# Antibody variants against a TACK group DUF115 domain-containing protein

Target sequence: MAQALVEEYRFGRIVIEGKAYERDVIVTPSGVLSPWWRKEGHLLTLEDLEEAAEAQVDCVVIGTGYSGMMEVLDDVVERFRKKGVKVYIADTRKAVEIYNQLVQKGAKVLAAFHLTC

Starting antibody Fv, numbered sequentially along each chain: VH: QVQLVQSGAEVKKPGASVKVSCKASGYTFTDYLINWMRQAPGQGLEWMGWIAPFDGDTKYADKFQGRVTFTLDTSISTAYMELSRLRSDDTAVYYCARLRHIMTLFAYWGQGTLVTVSS VL: DVVMTQSPLSLPVTLGQPASISCRSSQSLVDSNGNTYLHWYLQKPGQSPQLLIYKASNRASGVPDRFSGSGSGTDFTLKISRVEAEDVGVYYCMQNLQTPYTFGQGTKLEIK

Predicted starting complex, target first:
């Protein structure tokens, strides 16, 4: 198991490896990046991932917010699919479950979790 | 309090099969893998594989592939390990174990089940 | 498979004396992110194994500070600064970098 599990998620708060984050996070095999900002708050573009888009991973998991309000542009999905990387998109409660399941099986995961709406 | 409680000791003849149960309590059963290990008398620990209660997926160590099967009954939070075509060198204590949610591996162990294979 | 080799396999120690156990892996247990996949377990007589040290150097909850772990890449050490009677048992190193997860042969610590 290469990455820590998400221990808790609720609106506006996520706990990873004993540390609480109250701003959006990117999780990679290298660690947790927070705060994570997007140019537009409810829109995820490939540029918003910056160097994390180059992480060597098996899967990408995108949490679109507690209520699923973040839109994910098609170019984000295509960028990873062209590399043979599987992409999972769900509201953040479900995305956390998917992330934890993949990590427990030994997958290397890039996760982007929007914590609020 | 997380607990893993295993079924009782078994005595088997070569060629038979054994099925060991592991009943989980104190947590949401479907959230965590169940790992299986064994330990021959006076010997070290050996990992046999895992089962994922959240989707039924399994991983078997190559040594046991084809002889071991992991199954679940999620309605009673129980995992099973069945080892077939038993031989005398399968005599061991068999353990189930669960990960802790912080990056510690195998932090919760069952009490162990002795399986004796003798002719 | 990653082979884990412990030494010594038998370790008689006088109460209050230090003890040191070595574990060597057949390949590096450090991933490209700097995470170390080497853990130490103690199995006391008649008990299931219990986690002592994770990620080479972190003590699990409730483990006394006389236990410490260190190491790099392929060479790891567990130290007990002052052995107590309750420390008797078999110590295992274990890797979970890749399947099959593998254990060292065990080091039996006894009070002489």

All structures and binding outcomes here were computed predictions, not laboratory measurements.

## Heavy-chain Leu99Pro

Heavy-chain Leu99Pro, in CDR-H3, was predicted to bind more tightly than the start. Leucine had rested against target Met1, whereas proline only grazed target Gln104, so the contacts did not explain the gain. Proline restricts the backbone and may have favored a useful loop shape. This mutant became the working design.

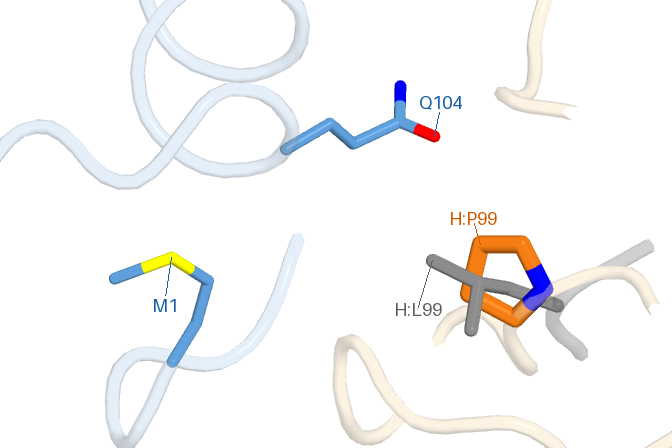
Heavy-chain Leu99Pro, with the old side chain in gray, the new one in orange, and target Met1 and Gln104 in blue. Throughout, dashed lines are the polar contacts of just the one model drawn; the description keeps to bonds found in a majority of the models.

## Heavy-chain Met103Ala + light-chain Asn96Pro

Heavy-chain Met103Ala + light-chain Asn96Pro was expected to be a stronger binder. In CDR-H3, Met103 had lacked a steady partner, but alanine formed a backbone-to-backbone hydrogen bond with target Gln3 and nestled against Leu5, Val103 and Gln104. Nearby loop residues gained contacts too. In CDR-L3, position 96 bonded to the backbone of target Met1 before and after.

The small alanine probably let CDR-H3 settle closer, although neither swap was tested alone. Both were carried forward.

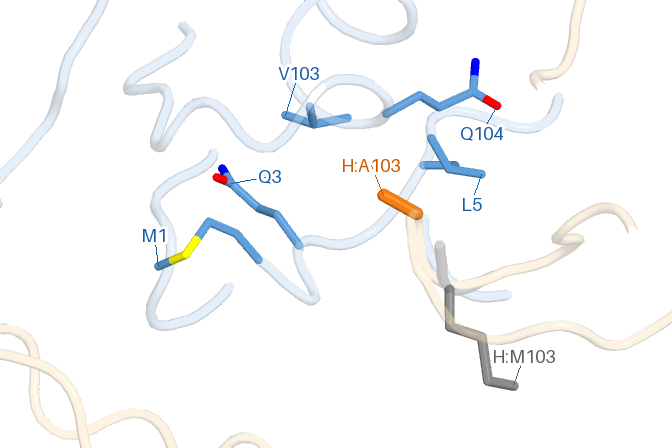
Heavy-chain Met103Ala, with the old binder overlaid on the new pose, near target Gln3, Leu5, Val103 and Gln104.

## Heavy-chain Trp50Tyr + light-chain His39Phe

Heavy-chain Trp50Tyr + light-chain His39Phe was a poorer predicted binder than the working design. The CDR-H2 tryptophan had lain against target Lys105, which tyrosine hardly reached. In CDR-L1, phenylalanine fitted closer to target Ala2, and Ser32 gained a hydrogen bond to target Lys108. Losing the broad ring beside Lys105 may have outweighed those gains, and the pair was dropped.

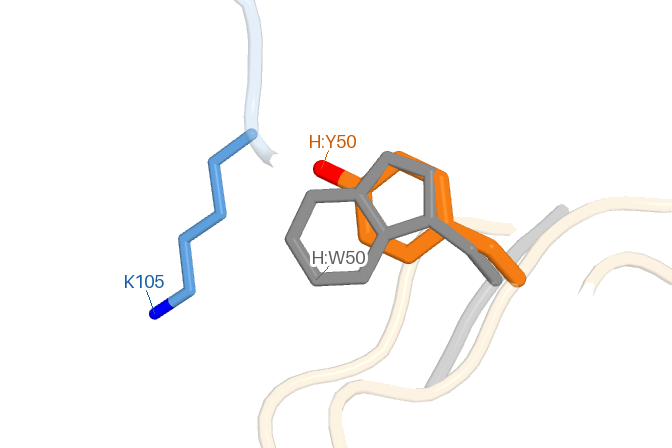
Heavy-chain Trp50Tyr beside target Lys105.

## Light-chain Asn35Thr + Lys55Thr

Light-chain Asn35Thr + Lys55Thr was predicted to destabilize the complex and was set aside. In CDR-L1, Thr35 kept the hydrogen bond to the backbone of target Pro29 but lost asparagine's packing there. In CDR-L2, the shorter Thr55 only brushed target Ala2, where lysine had made firm contact. Hydrogen bonds from heavy-chain His101 to target Glu7 and from light-chain Pro96 to target Met1 also disappeared, suggesting a wider loosening.

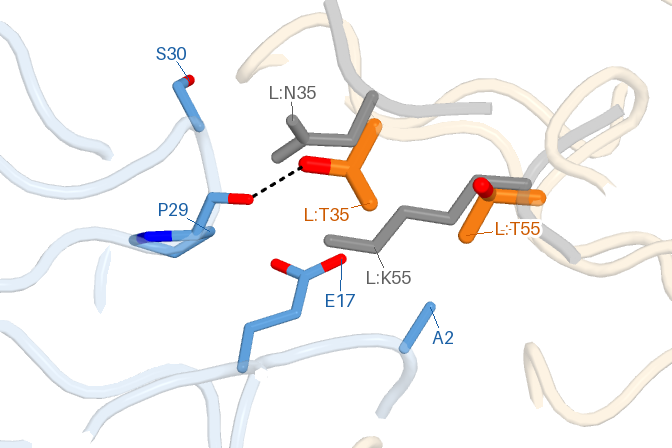
Light-chain Asn35Thr + Lys55Thr with target Ala2, Glu17, Pro29 and Ser30.

## Heavy-chain Tyr32Trp

With heavy-chain Tyr32Trp, the antibody was predicted to bind more weakly. Either ring at this CDR-H1 position sat against target Leu5, but heavy-chain His101 lost its hydrogen bond to target Glu7, and heavy-chain Ala103 lost its packing against target Gln104. The bulkier tryptophan may have nudged CDR-H3 out of place. Tyrosine stayed.

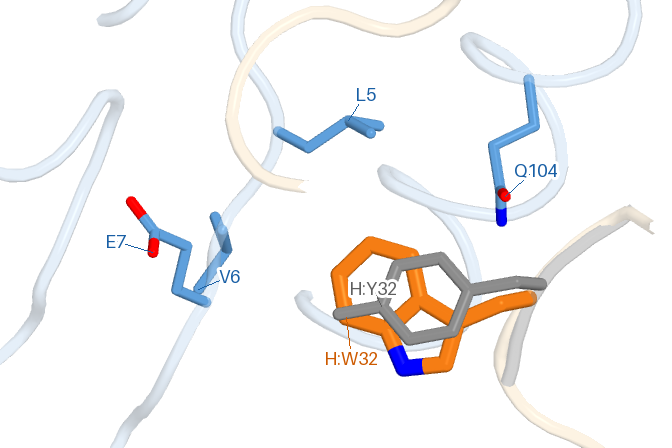
Heavy-chain Tyr32Trp near target Leu5, Val6, Glu7 and Gln104.

## Light-chain Leu97Tyr

Light-chain Leu97Tyr left predicted binding about the same. The CDR-L3 leucine had only skimmed target Met1, and tyrosine found no lasting partner, so this side chain seemed to contribute little. The working design kept leucine.

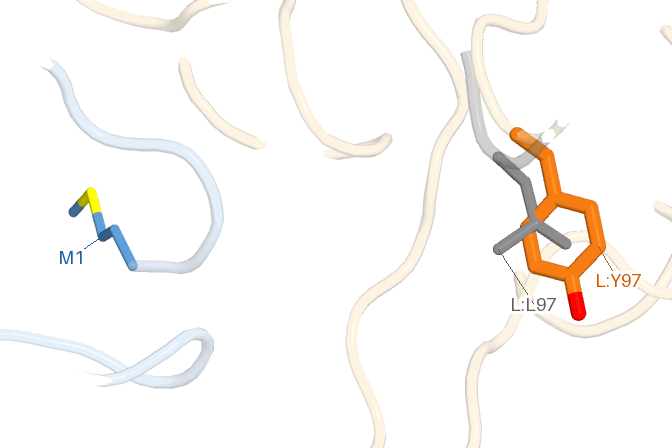
Light-chain Leu97Tyr beside target Met1.

## Heavy-chain Ala52Gly + Phe54Tyr

The CDR-H2 mutant heavy-chain Ala52Gly + Phe54Tyr was expected to be a weaker binder. Glycine gave up alanine's faint contact with target Lys105. Tyrosine stayed against target Gln101 and added a hydrogen bond to Lys94, but lost phenylalanine's contact with Lys105, which heavy-chain Leu33 picked up. These trades did not clearly explain the decline, though glycine may have made the loop too flexible. Neither swap was kept.

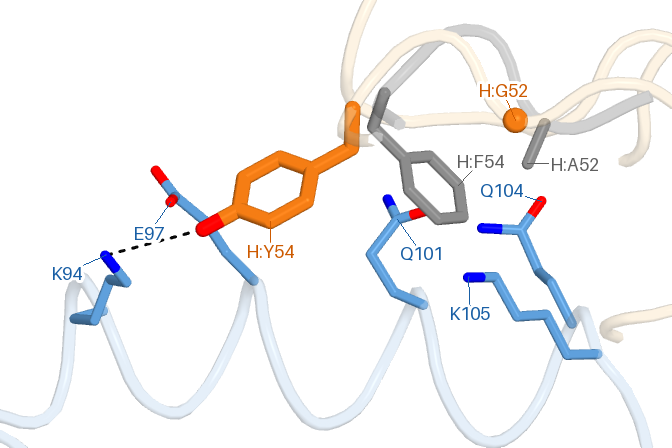
Heavy-chain Ala52Gly + Phe54Tyr with target Lys94, Gln101 and Lys105.

## Heavy-chain Pro99Lys + Ile102Leu

Heavy-chain Pro99Lys + Ile102Leu was predicted to bind far more weakly and was discarded. Lysine lost proline's contact with target Leu5. Isoleucine had covered target Ala2, Gln3, Ala4 and Glu17, whereas leucine met Glu7 and Glu17. Heavy-chain Ala103 also lost its backbone hydrogen bond to target Gln3. Removing the rigid proline, changing the side-chain branching, or both probably unseated CDR-H3.

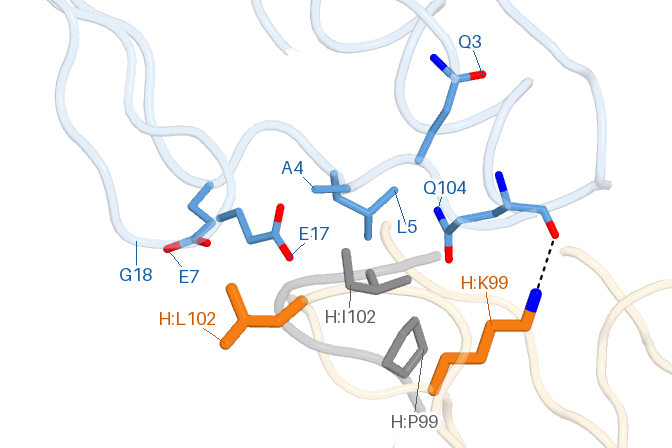
Heavy-chain Pro99Lys + Ile102Leu with target Gln3, Ala4, Leu5, Glu7, Glu17 and Gln104.

## Heavy-chain Tyr32Trp + Asp57Glu

Heavy-chain Tyr32Trp + Asp57Glu was a much poorer predicted binder and was not adopted. Trp32 still met target Leu5, and the same CDR-H3 contacts vanished as with Tyr32Trp alone. In CDR-H2, glutamate preserved aspartate's packing and salt bridge with target Lys105. The larger drop suggested that the longer acid carried a cost, at least alongside Trp32, but the contacts did not show why.

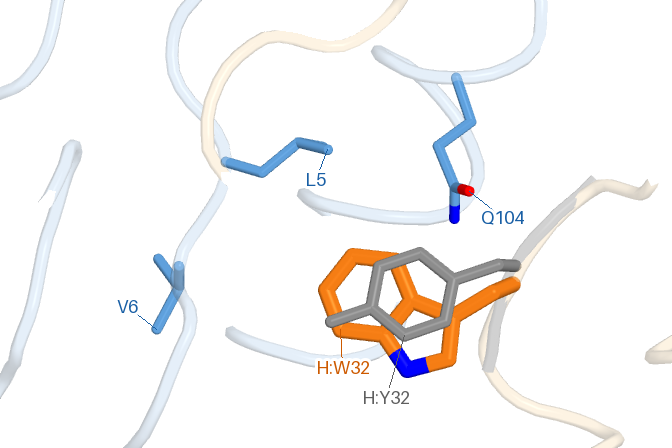
Heavy-chain Tyr32Trp with target Leu5, Val6 and Gln104.

## Heavy-chain Leu33Ser + Phe54Leu

Heavy-chain Leu33Ser + Phe54Leu was predicted to destabilize the complex severely. In CDR-H1, Leu33 had leaned on target Gln104 and hydrogen-bonded to it through its own backbone, while Phe54 in CDR-H2 had covered target Gln101 and Lys105. The mutant could not be placed reliably on the target, so its contacts were unknown and lost nonpolar packing was only a possible cause. The working design stood.

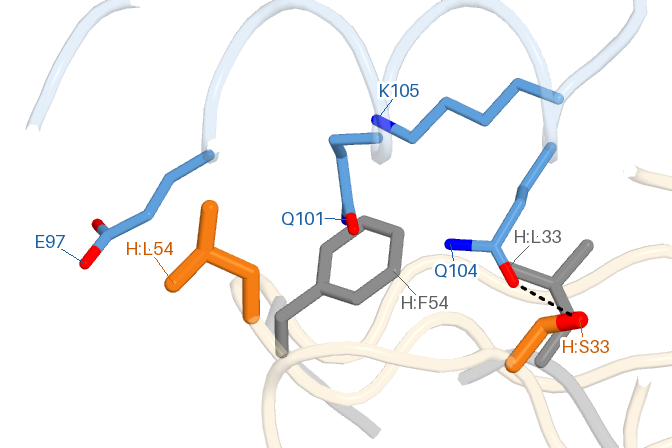
Heavy-chain Leu33Ser + Phe54Leu with target Glu97, Gln101, Gln104 and Lys105.

## Light-chain Ser32Asn + Tyr54Val

Light-chain Ser32Asn + Tyr54Val was expected to bind about as well as the working design. In CDR-L1, asparagine kept serine's contact with target Gln56 and added hydrogen bonds to Gln56 and Lys108. In the framework, valine lost tyrosine's hydrogen bond to target Glu17, while heavy-chain Ile102 slipped off target Gln3 and Ala4. Gains and losses may have canceled, and the pair was left behind.

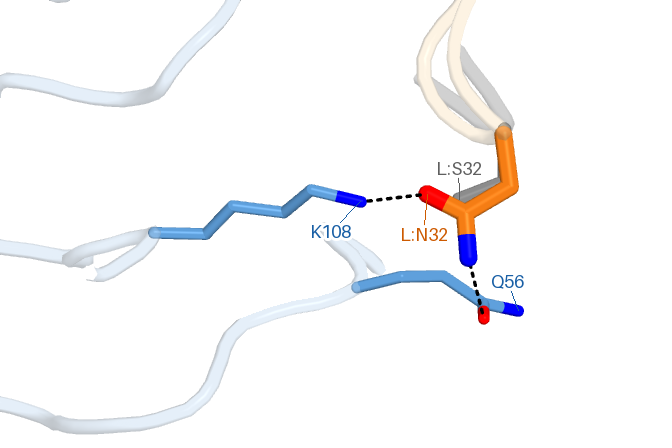
Light-chain Ser32Asn near target Gln56 and Lys108.

## Light-chain Asn35Ser

Predicted binding was essentially unchanged by light-chain Asn35Ser. Like threonine earlier, serine held the hydrogen bond to the backbone of target Pro29 without asparagine's packing, which suggested that the packing was dispensable. Asparagine remained in the working design.

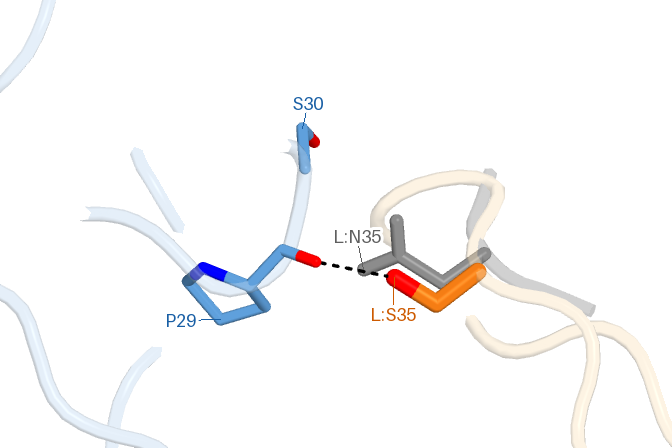
Light-chain Asn35Ser beside target Pro29 and Ser30.

## Heavy-chain Asp57Trp

Heavy-chain Asp57Trp produced a poorer predicted binder. Aspartate had formed a salt bridge with target Lys105, which the uncharged tryptophan scarcely touched, and heavy-chain His101 lost its hydrogen bond to target Glu7. The missing charge pair plausibly contributed, and aspartate was retained.

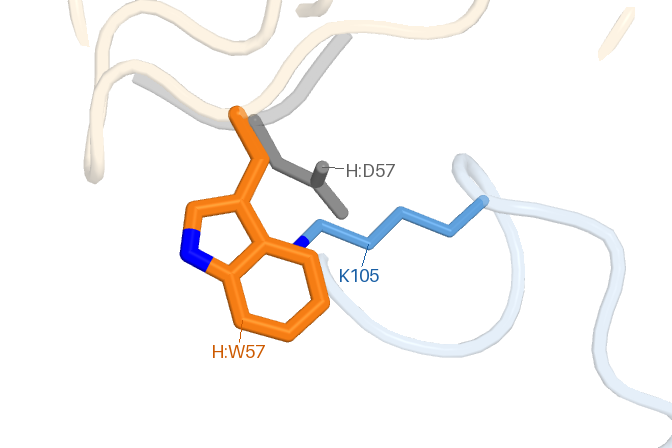
Heavy-chain Asp57Trp beside target Lys105.

## Heavy-chain Phe54Ser + light-chain Pro96Asn

Heavy-chain Phe54Ser + light-chain Pro96Asn was predicted to stabilize the complex. Serine replaced the ring's packing against target Gln101 and Lys105 with a hydrogen bond to Gln101. Heavy-chain Leu33 gained contact with target Lys105 and heavy-chain Thr104 shifted its packing from target Met1 to Gln104, though heavy-chain Ile102 left target Gln3 and Ala4.

The restored light-chain Asn96 kept the backbone hydrogen bond with target Met1. A small hydroxyl group may have suited the target's polar Gln101, but the two swaps could not be credited separately. Both were kept.

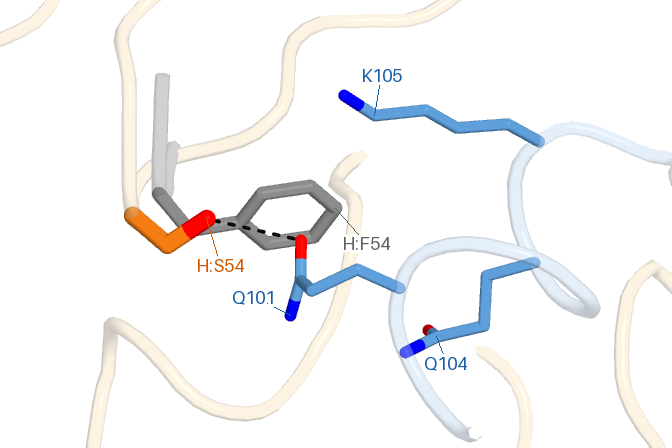
Heavy-chain Phe54Ser with target Gln101, Gln104 and Lys105.

## Heavy-chain Phe54Ser + Leu99Pro + Met103Ala

The best design overall differed from the start by heavy-chain Phe54Ser + Leu99Pro + Met103Ala. It was predicted to bind far more tightly, with a confidently modeled interface.

Final sequence: VH: QVQLVQSGAEVKKPGASVKVSCKASGYTFTDYLINWMRQAPGQGLEWMGWIAPSDGDTKYADKFQGRVTFTLDTSISTAYMELSRLRSDDTAVYYCARPRHIATLFAYWGQGTLVTVSS VL: DVVMTQSPLSLPVTLGQPASISCRSSQSLVDSNGNTYLHWYLQKPGQSPQLLIYKASNRASGVPDRFSGSGSGTDFTLKISRVEAEDVGVYYCMQNLQTPYTFGQGTKLEIK

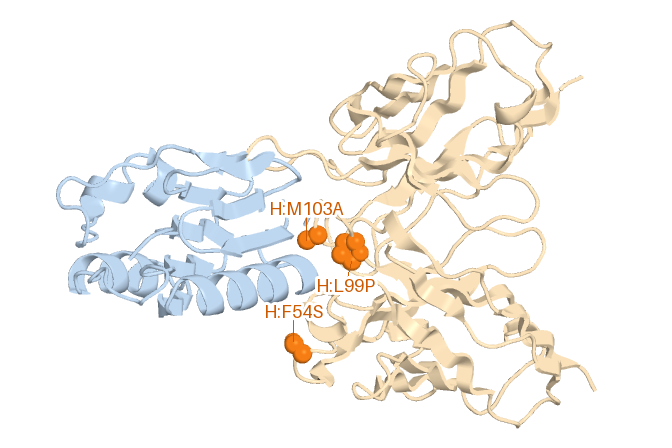
The whole final complex, with the target in pale blue, the antibody in pale orange, and side chains that differ from the start as orange spheres.

## What this target wants from a binder

The predictions favored a heavy-chain CDR-H3 lying close along the target's N-terminal residues, with rigid Pro99, branched Ile102, small Ala103, and His101 hydrogen-bonded to target Glu7. Around the target's helical Gln101, Gln104 and Lys105, they favored nonpolar heavy-chain Leu33 and Trp50, the short acids Asp55 and Asp57, and, in the best combination, small polar Ser54.

Light-chain Tyr37 and the backbone at position 96 held the target's N-terminus, while polar CDR-L1 residues met target Pro29 and Lys108. Serine at light-chain 35 and tyrosine at 97 were tolerated.

The predictions argued against tryptophan at heavy-chain 32 or 57. With less certainty about individual causes, they also disfavored paired swaps that replaced heavy-chain Leu33, Trp50, Ala52, Pro99 or Ile102, or light-chain Lys55.